The binder covers a mostly helical face of a hemerythrin domain-containing protein from Ignavibacteriota. Histidines and leucines line the middle of this surface, with a cluster of arginines toward one end and a loop bearing proline and tyrosine toward the other. All structures and binding effects described here are computed, and none has been tested in the lab.

Target: MRRHPCLIALSHDHHHGLLLAQLLKKDAPPYKTLPQTTEGKIEYALNAWTHELEKHFINEEEILFPFIKGRDDILDELIVKIISEHRTLENLFVNIENADNKIEHLDKIGLALESHIRLEERELFRKIQEVFSSDELDVLEGKIEPVKPKE

Starting 75-residue minibinder: QEYFDEYFDEYYYEDFYEYAKEMAADLAKRKGYDAKELEKALMKAFEEVFKKVSDDEDYDDVYMKLLEAFLEFLQ

The binder's helices 1 and 3 make most of its initial contacts. Each design adds substitutions to the running best, at first the starting sequence, and is compared with it.

## Design 1: D15H/R30I

D15H/R30I is predicted to bind worse. In helix 1, histidine trades a glancing contact with target H12 for one with I8, and isoleucine reaches target T33. Binder Y63, however, loses its hydrogen bond to target H15 and its contact with L18, which may outweigh those gains.

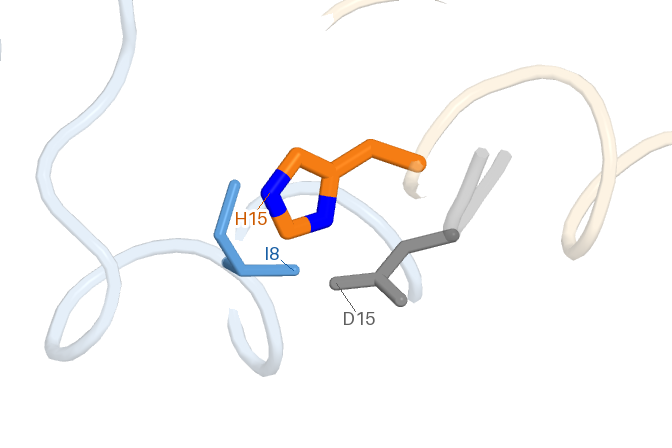
D15H beside target I8, with the old binder overlaid on the new pose, the old side chain gray, the new one orange and the target blue. Each close-up shows one of several predicted models, with close polar atoms joined by dashes; the text counts only contacts that most of the models share.

## Design 2: L27V/L71I

With L27V/L71I, predicted affinity falls sharply, and the model cannot place the binder reliably. The leucines had rested against target K32 and T33, and Q22 and Y31, respectively. Both replacements branch close to the backbone, which may fit these helical sites poorly.

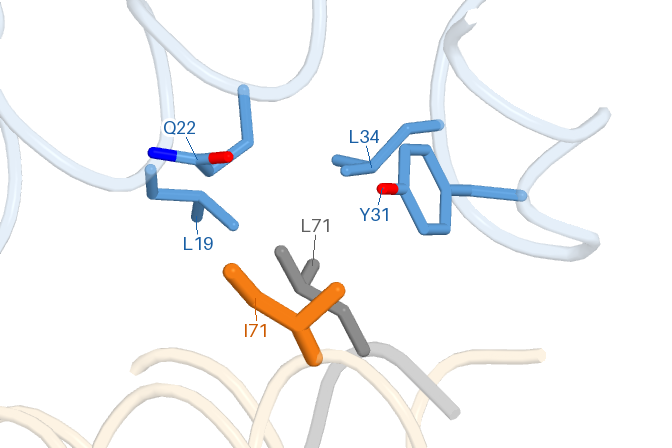
L71I with target L19, Q22, Y31 and L34.

## Design 3: Y19F/M64L

Y19F/M64L is predicted to be deleterious. Phenylalanine in helix 1 extends tyrosine's contact with target H16 to H15 and L19, while position 64 in helix 3 moves from target L18 to R118. Binder Y63's hydrogen bond and contacts from L67 and L74 disappear, so the cost may lie along helix 3.

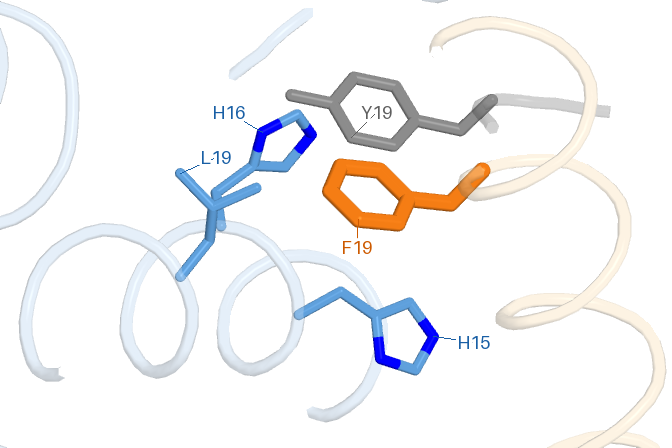
Y19F with target H15, H16 and L19.

## Design 4: M64W/L67P

M64W/L67P is far less likely to bind, by the model, which finds no dependable pose. Both original side chains covered target L18, and binder L67 also met L19. Proline probably disrupts helix 3, though the bulky tryptophan could contribute too.

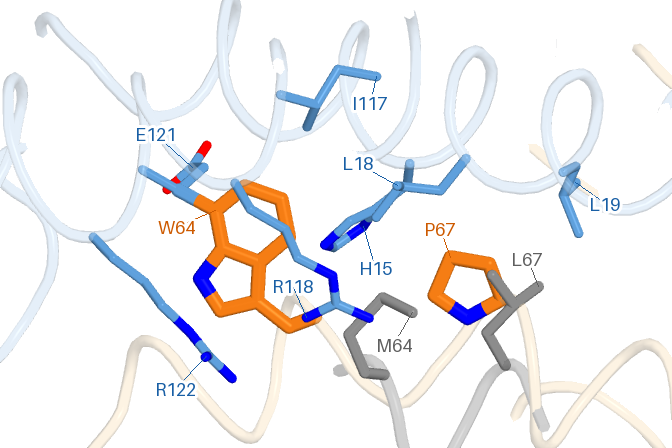
M64W/L67P with target residues including L18, L19 and R118.

## Design 5: Y12F/E37K

The modelled interface deteriorates with Y12F/E37K. Removing the hydroxyl from binder Y12 accompanies the loss of its contact with target I8. Position 37, in helix 2, has no lasting target contact with either charge.

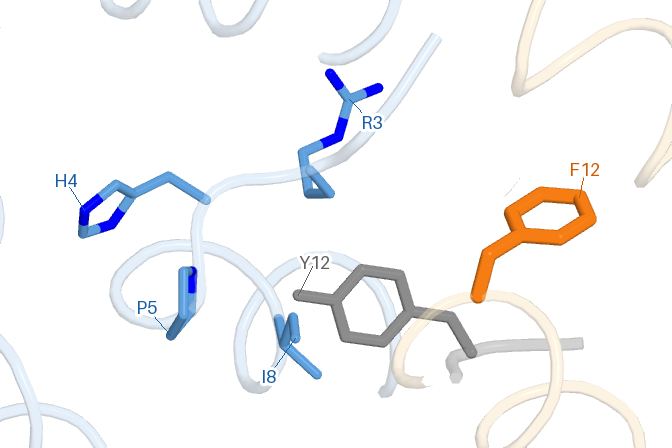
Y12F with target R3, H4, P5 and I8.

## Design 6: Y12L/A25K

Predicted affinity also falls with Y12L/A25K. Leucine likewise loses target I8, and position 25 in helix 1 stays clear of the target. Tyrosine's reach may matter at position 12, although neither replacement is tested alone.

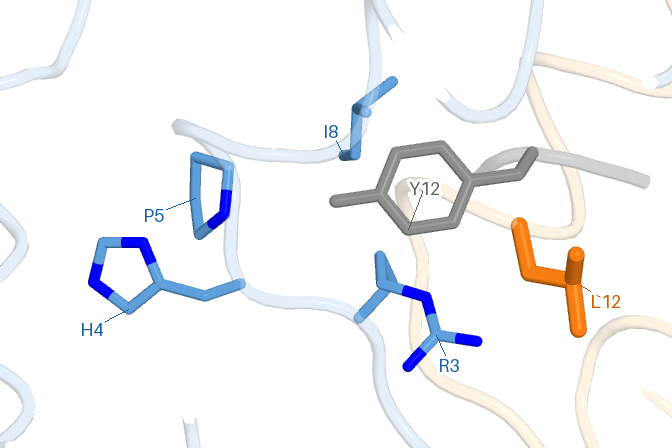
Y12L with target R3, H4, P5 and I8.

## Design 7: D58L/L67Y

D58L/L67Y is predicted to bind worse. Leucine in the loop before helix 3 touches target R126 but cannot keep aspartate's salt bridge, which binder D60 takes up. Tyrosine gains target Q22 and a hydrogen bond to L18's backbone but leaves L19, perhaps a poor exchange on this hydrophobic patch.

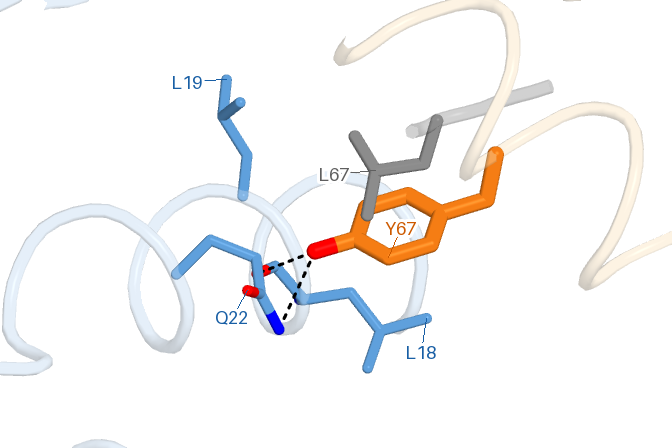
L67Y with target L18, L19 and Q22.

## Design 8: Y59V/Q75V

By the model, Y59V/Q75V is less likely to bind. Valine at the start of helix 3 loses tyrosine's contact with target R3, plausibly for lack of reach. The terminal valine leaves target P29 and Y31 for K32. The binder shifts, shedding D58's salt bridge and Y63's hydrogen bond.

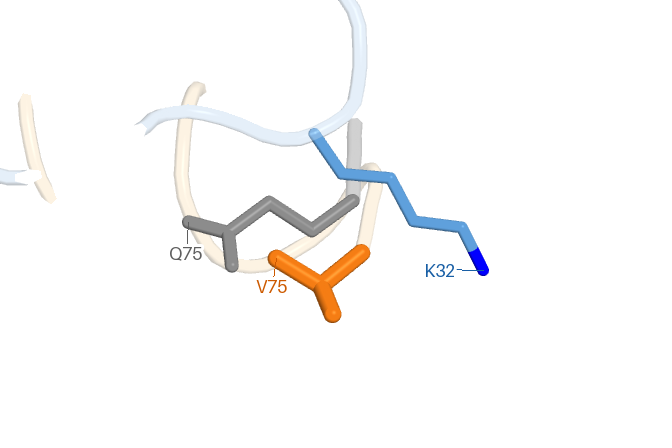
Q75V beside target K32, with the old binder overlaid on the new pose.

## Design 9: D58Q/Y63Q

D58Q/Y63Q is predicted to be beneficial and becomes the running best. Binder Q58 gives up the salt bridge, only grazing target R122 and R126. Binder Q63 keeps tyrosine's contacts with target H15 and L18, adds E121, and replaces the hydrogen bond to H15's backbone with bonds to its side chain and to S11's backbone. A slender amide that both donates and accepts hydrogen bonds may suit this partly polar site, though the two substitutions are not separated.

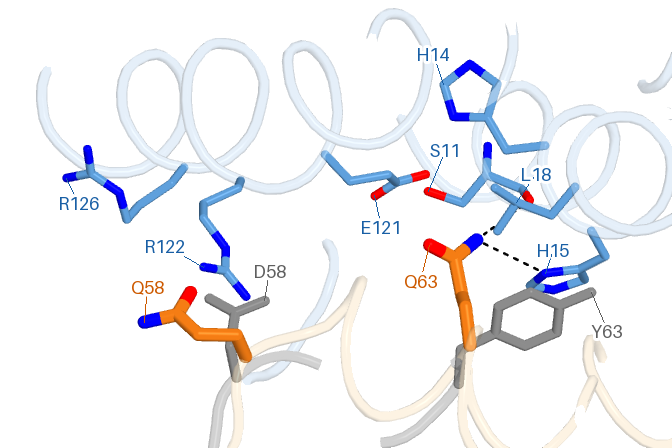
Y63Q/D58Q with target residues including S11, H15, E121 and R126.

## Design 10: F16M/E22K

Adding F16M/E22K lowers predicted affinity. In helix 1, methionine preserves phenylalanine's contact with target H15. Binder E22, however, hydrogen-bonds to target H12 and H16 in the running best, and lysine holds neither. Unlike glutamate, it cannot accept their hydrogen bonds, a likely source of the loss.

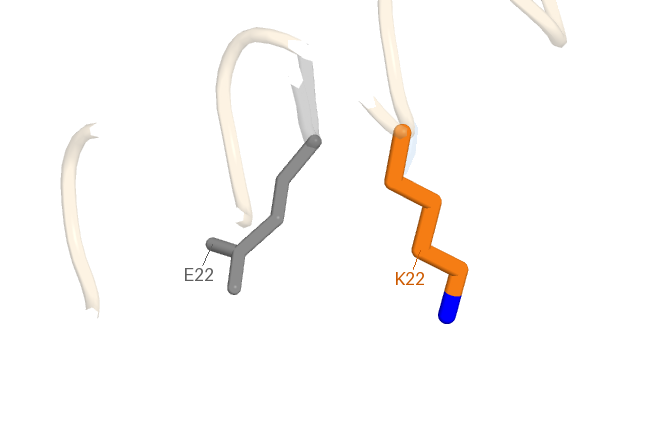
E22K, with the old binder overlaid on the new pose and no target residue close enough to draw.

## Design 11: Q63Y/M64L

The modelled interface deteriorates markedly with Q63Y/M64L. Leucine keeps target L18 and adds R118. The restored tyrosine hydrogen-bonds to target H15 but loses S11, L18 and E121, while binder Y19 loses its bond to H15's backbone. This supports a role for glutamine at 63 without isolating it.

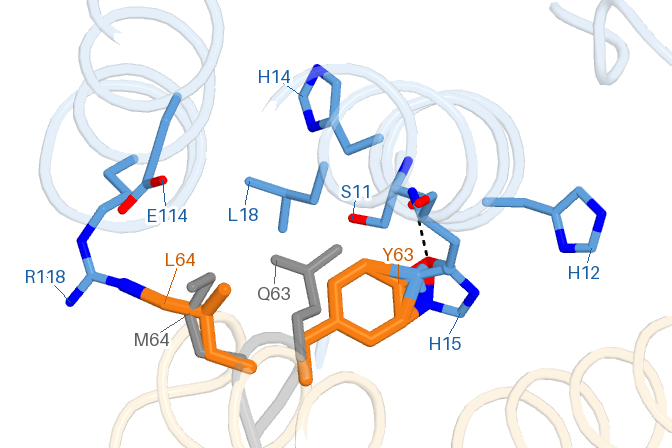
Q63Y/M64L with target residues including S11, H15, L18 and R118.

## Design 12: Y59L/Q63H

Y59L/Q63H is predicted to bind much worse. Binder Y59 had touched target R3, S11 and E121, and leucine keeps none of them. Histidine at 63 retains target H15 and L18 but loses S11 and E121. The pose shifts, perhaps because both positions release the same patch.

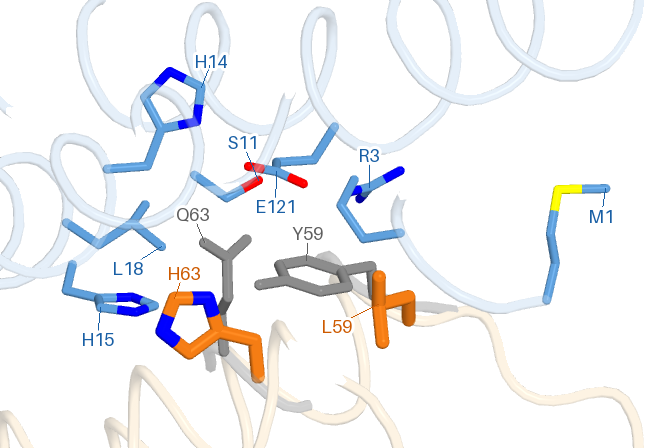
Q63H/Y59L with target residues including R3, S11, H15 and E121.

## Design 13: Q58N/M64L

Predicted affinity rises with Q58N/M64L, making this the running best. The shorter asparagine settles against target M1 and R126 and hydrogen-bonds to M1's backbone, as does the backbone of binder Y59. Leucine at 64 moves from target L18 to R118, and binder D60 loses its salt bridge there. Since M64L also appears in two unfavorable designs, the hold on M1 is an attractive explanation, but an unproven one.

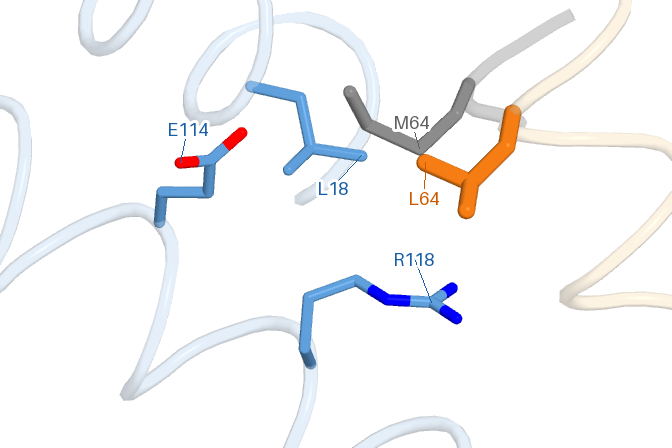
M64L with target L18, E114 and R118.

## Design 14: Y11E/M23Q

Y11E/M23Q is predicted to be strongly deleterious. In helix 1, tyrosine's contact with target P5 gives way to a backbone hydrogen bond with H12, and methionine's contacts with target H16 and L19 to a hydrogen bond with T33. The binder shifts, and its Y19 leaves target H15. The new polar bonds apparently cannot replace the nonpolar contacts.

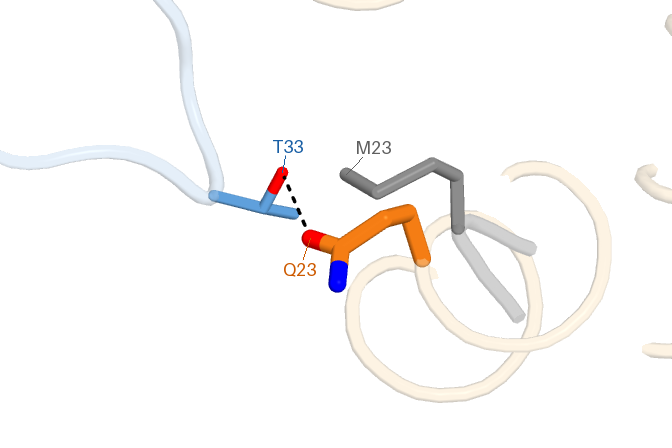
M23Q beside target T33, with the old binder overlaid on the new pose.

## Design 15: E68F/L71N

With E68F/L71N, predicted affinity drops steeply. Phenylalanine, replacing a glutamate with no lasting contact, takes over target Q22 and Y31 from binder L71. Asparagine instead meets target L19 and hydrogen-bonds to T33. This rearrangement of helix 3 comes with a shifted pose and lost hydrogen bonds to target H15 and H16, suggesting that leucine helps keep the binder aligned.

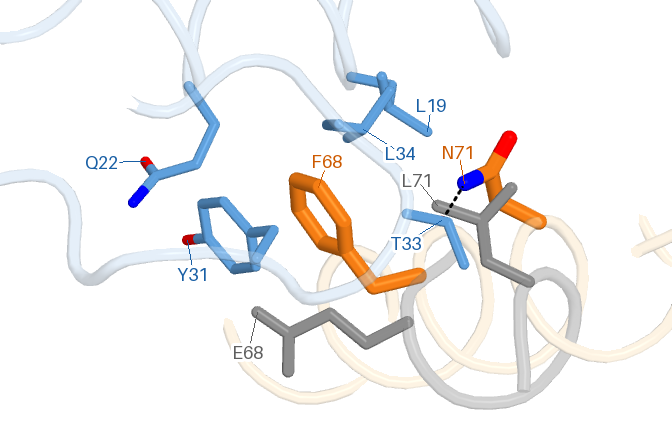
L71N/E68F with target L19, Q22, Y31, T33 and L34, the old binder overlaid on the new pose.

## Design 16: Y11E/E22K

The model makes Y11E/E22K far less likely to bind. Glutamate at 11 loses target P5 and only brushes H12. Lysine at 22 loses target H12, H16 and K148, whose positive charge may repel it. The pose shifts, possibly because helix 1 loses two footholds at once.

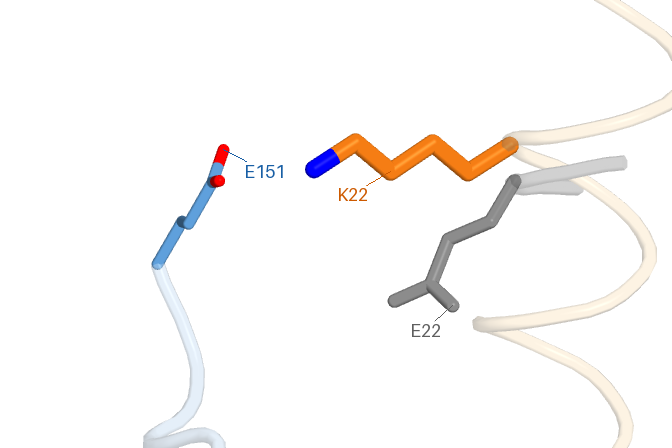
E22K near target E151, with the old binder overlaid on the new pose.

## Design 17: E10D/Y59W

E10D/Y59W is predicted to bind far worse. Loop position 10 makes no lasting contact before or after. Tryptophan keeps target R3 and S11, hydrogen-bonding to the latter, but loses tyrosine's contact with I8 and its bonds to H15 and M1's backbone. The larger ring, lacking a hydroxyl, seems unable to link these sites.

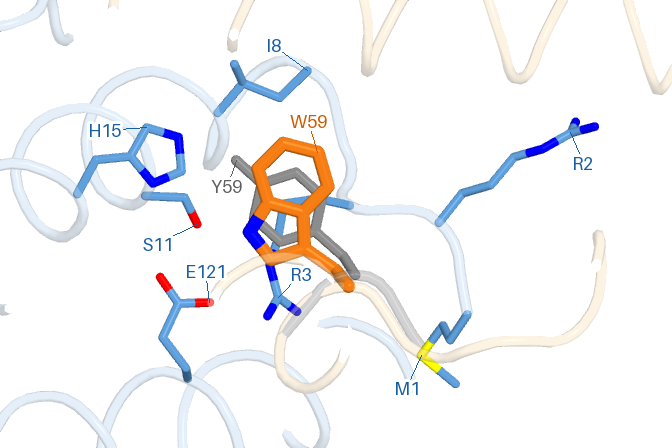
Y59W with target residues including M1, R3, I8, S11 and H15.

## What this target wants

Design 13 is the overall best, carrying D58N/Y63Q/M64L relative to the start. It is predicted to bind far better than the starting sequence, and its modelled interface is confident.

Final binder: QEYFDEYFDEYYYEDFYEYAKEMAADLAKRKGYDAKELEKALMKAFEEVFKKVSDDENYDDVQLKLLEAFLEFLQ

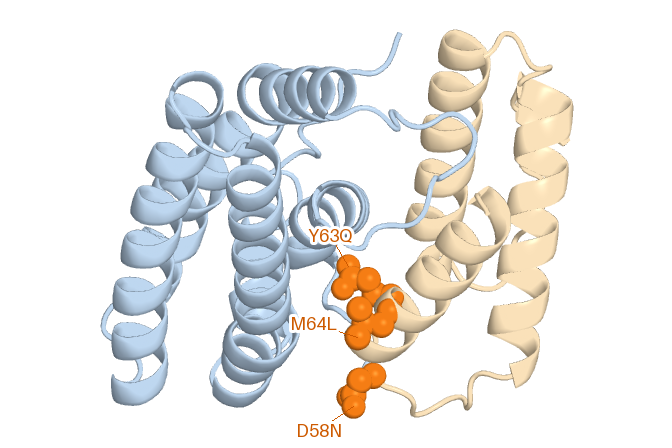
The whole final complex, with the target pale blue, the binder pale orange and side chains that differ from the start as orange spheres.

The predictions favor surrounding target H15 with side chains that combine close contact and hydrogen bonding: binder Y19, Y59 and Q63, supported by D15 and F16. Binder E22 supplies an acceptor for target H12 and H16. At the arginine-rich end, the favored design has a short amide at 58 to hold target M1, aspartates at 60 and 61 to pair with R126, and leucine at 64 against R118.

Elsewhere, the models favor nonpolar coverage: binder M23 and L67 over target L19, binder L27, L71 and L74 against the Y31 to L34 loop, and tyrosines at 11 and 12 near the target's N-terminus.

Because substitutions come in pairs, individual warnings are tentative. The predictions argue against lysine at 22, replacing Y59 with either smaller or larger hydrophobic residues, proline within helix 3, and trading nonpolar contacts at 11, 23 or 71 for polar ones.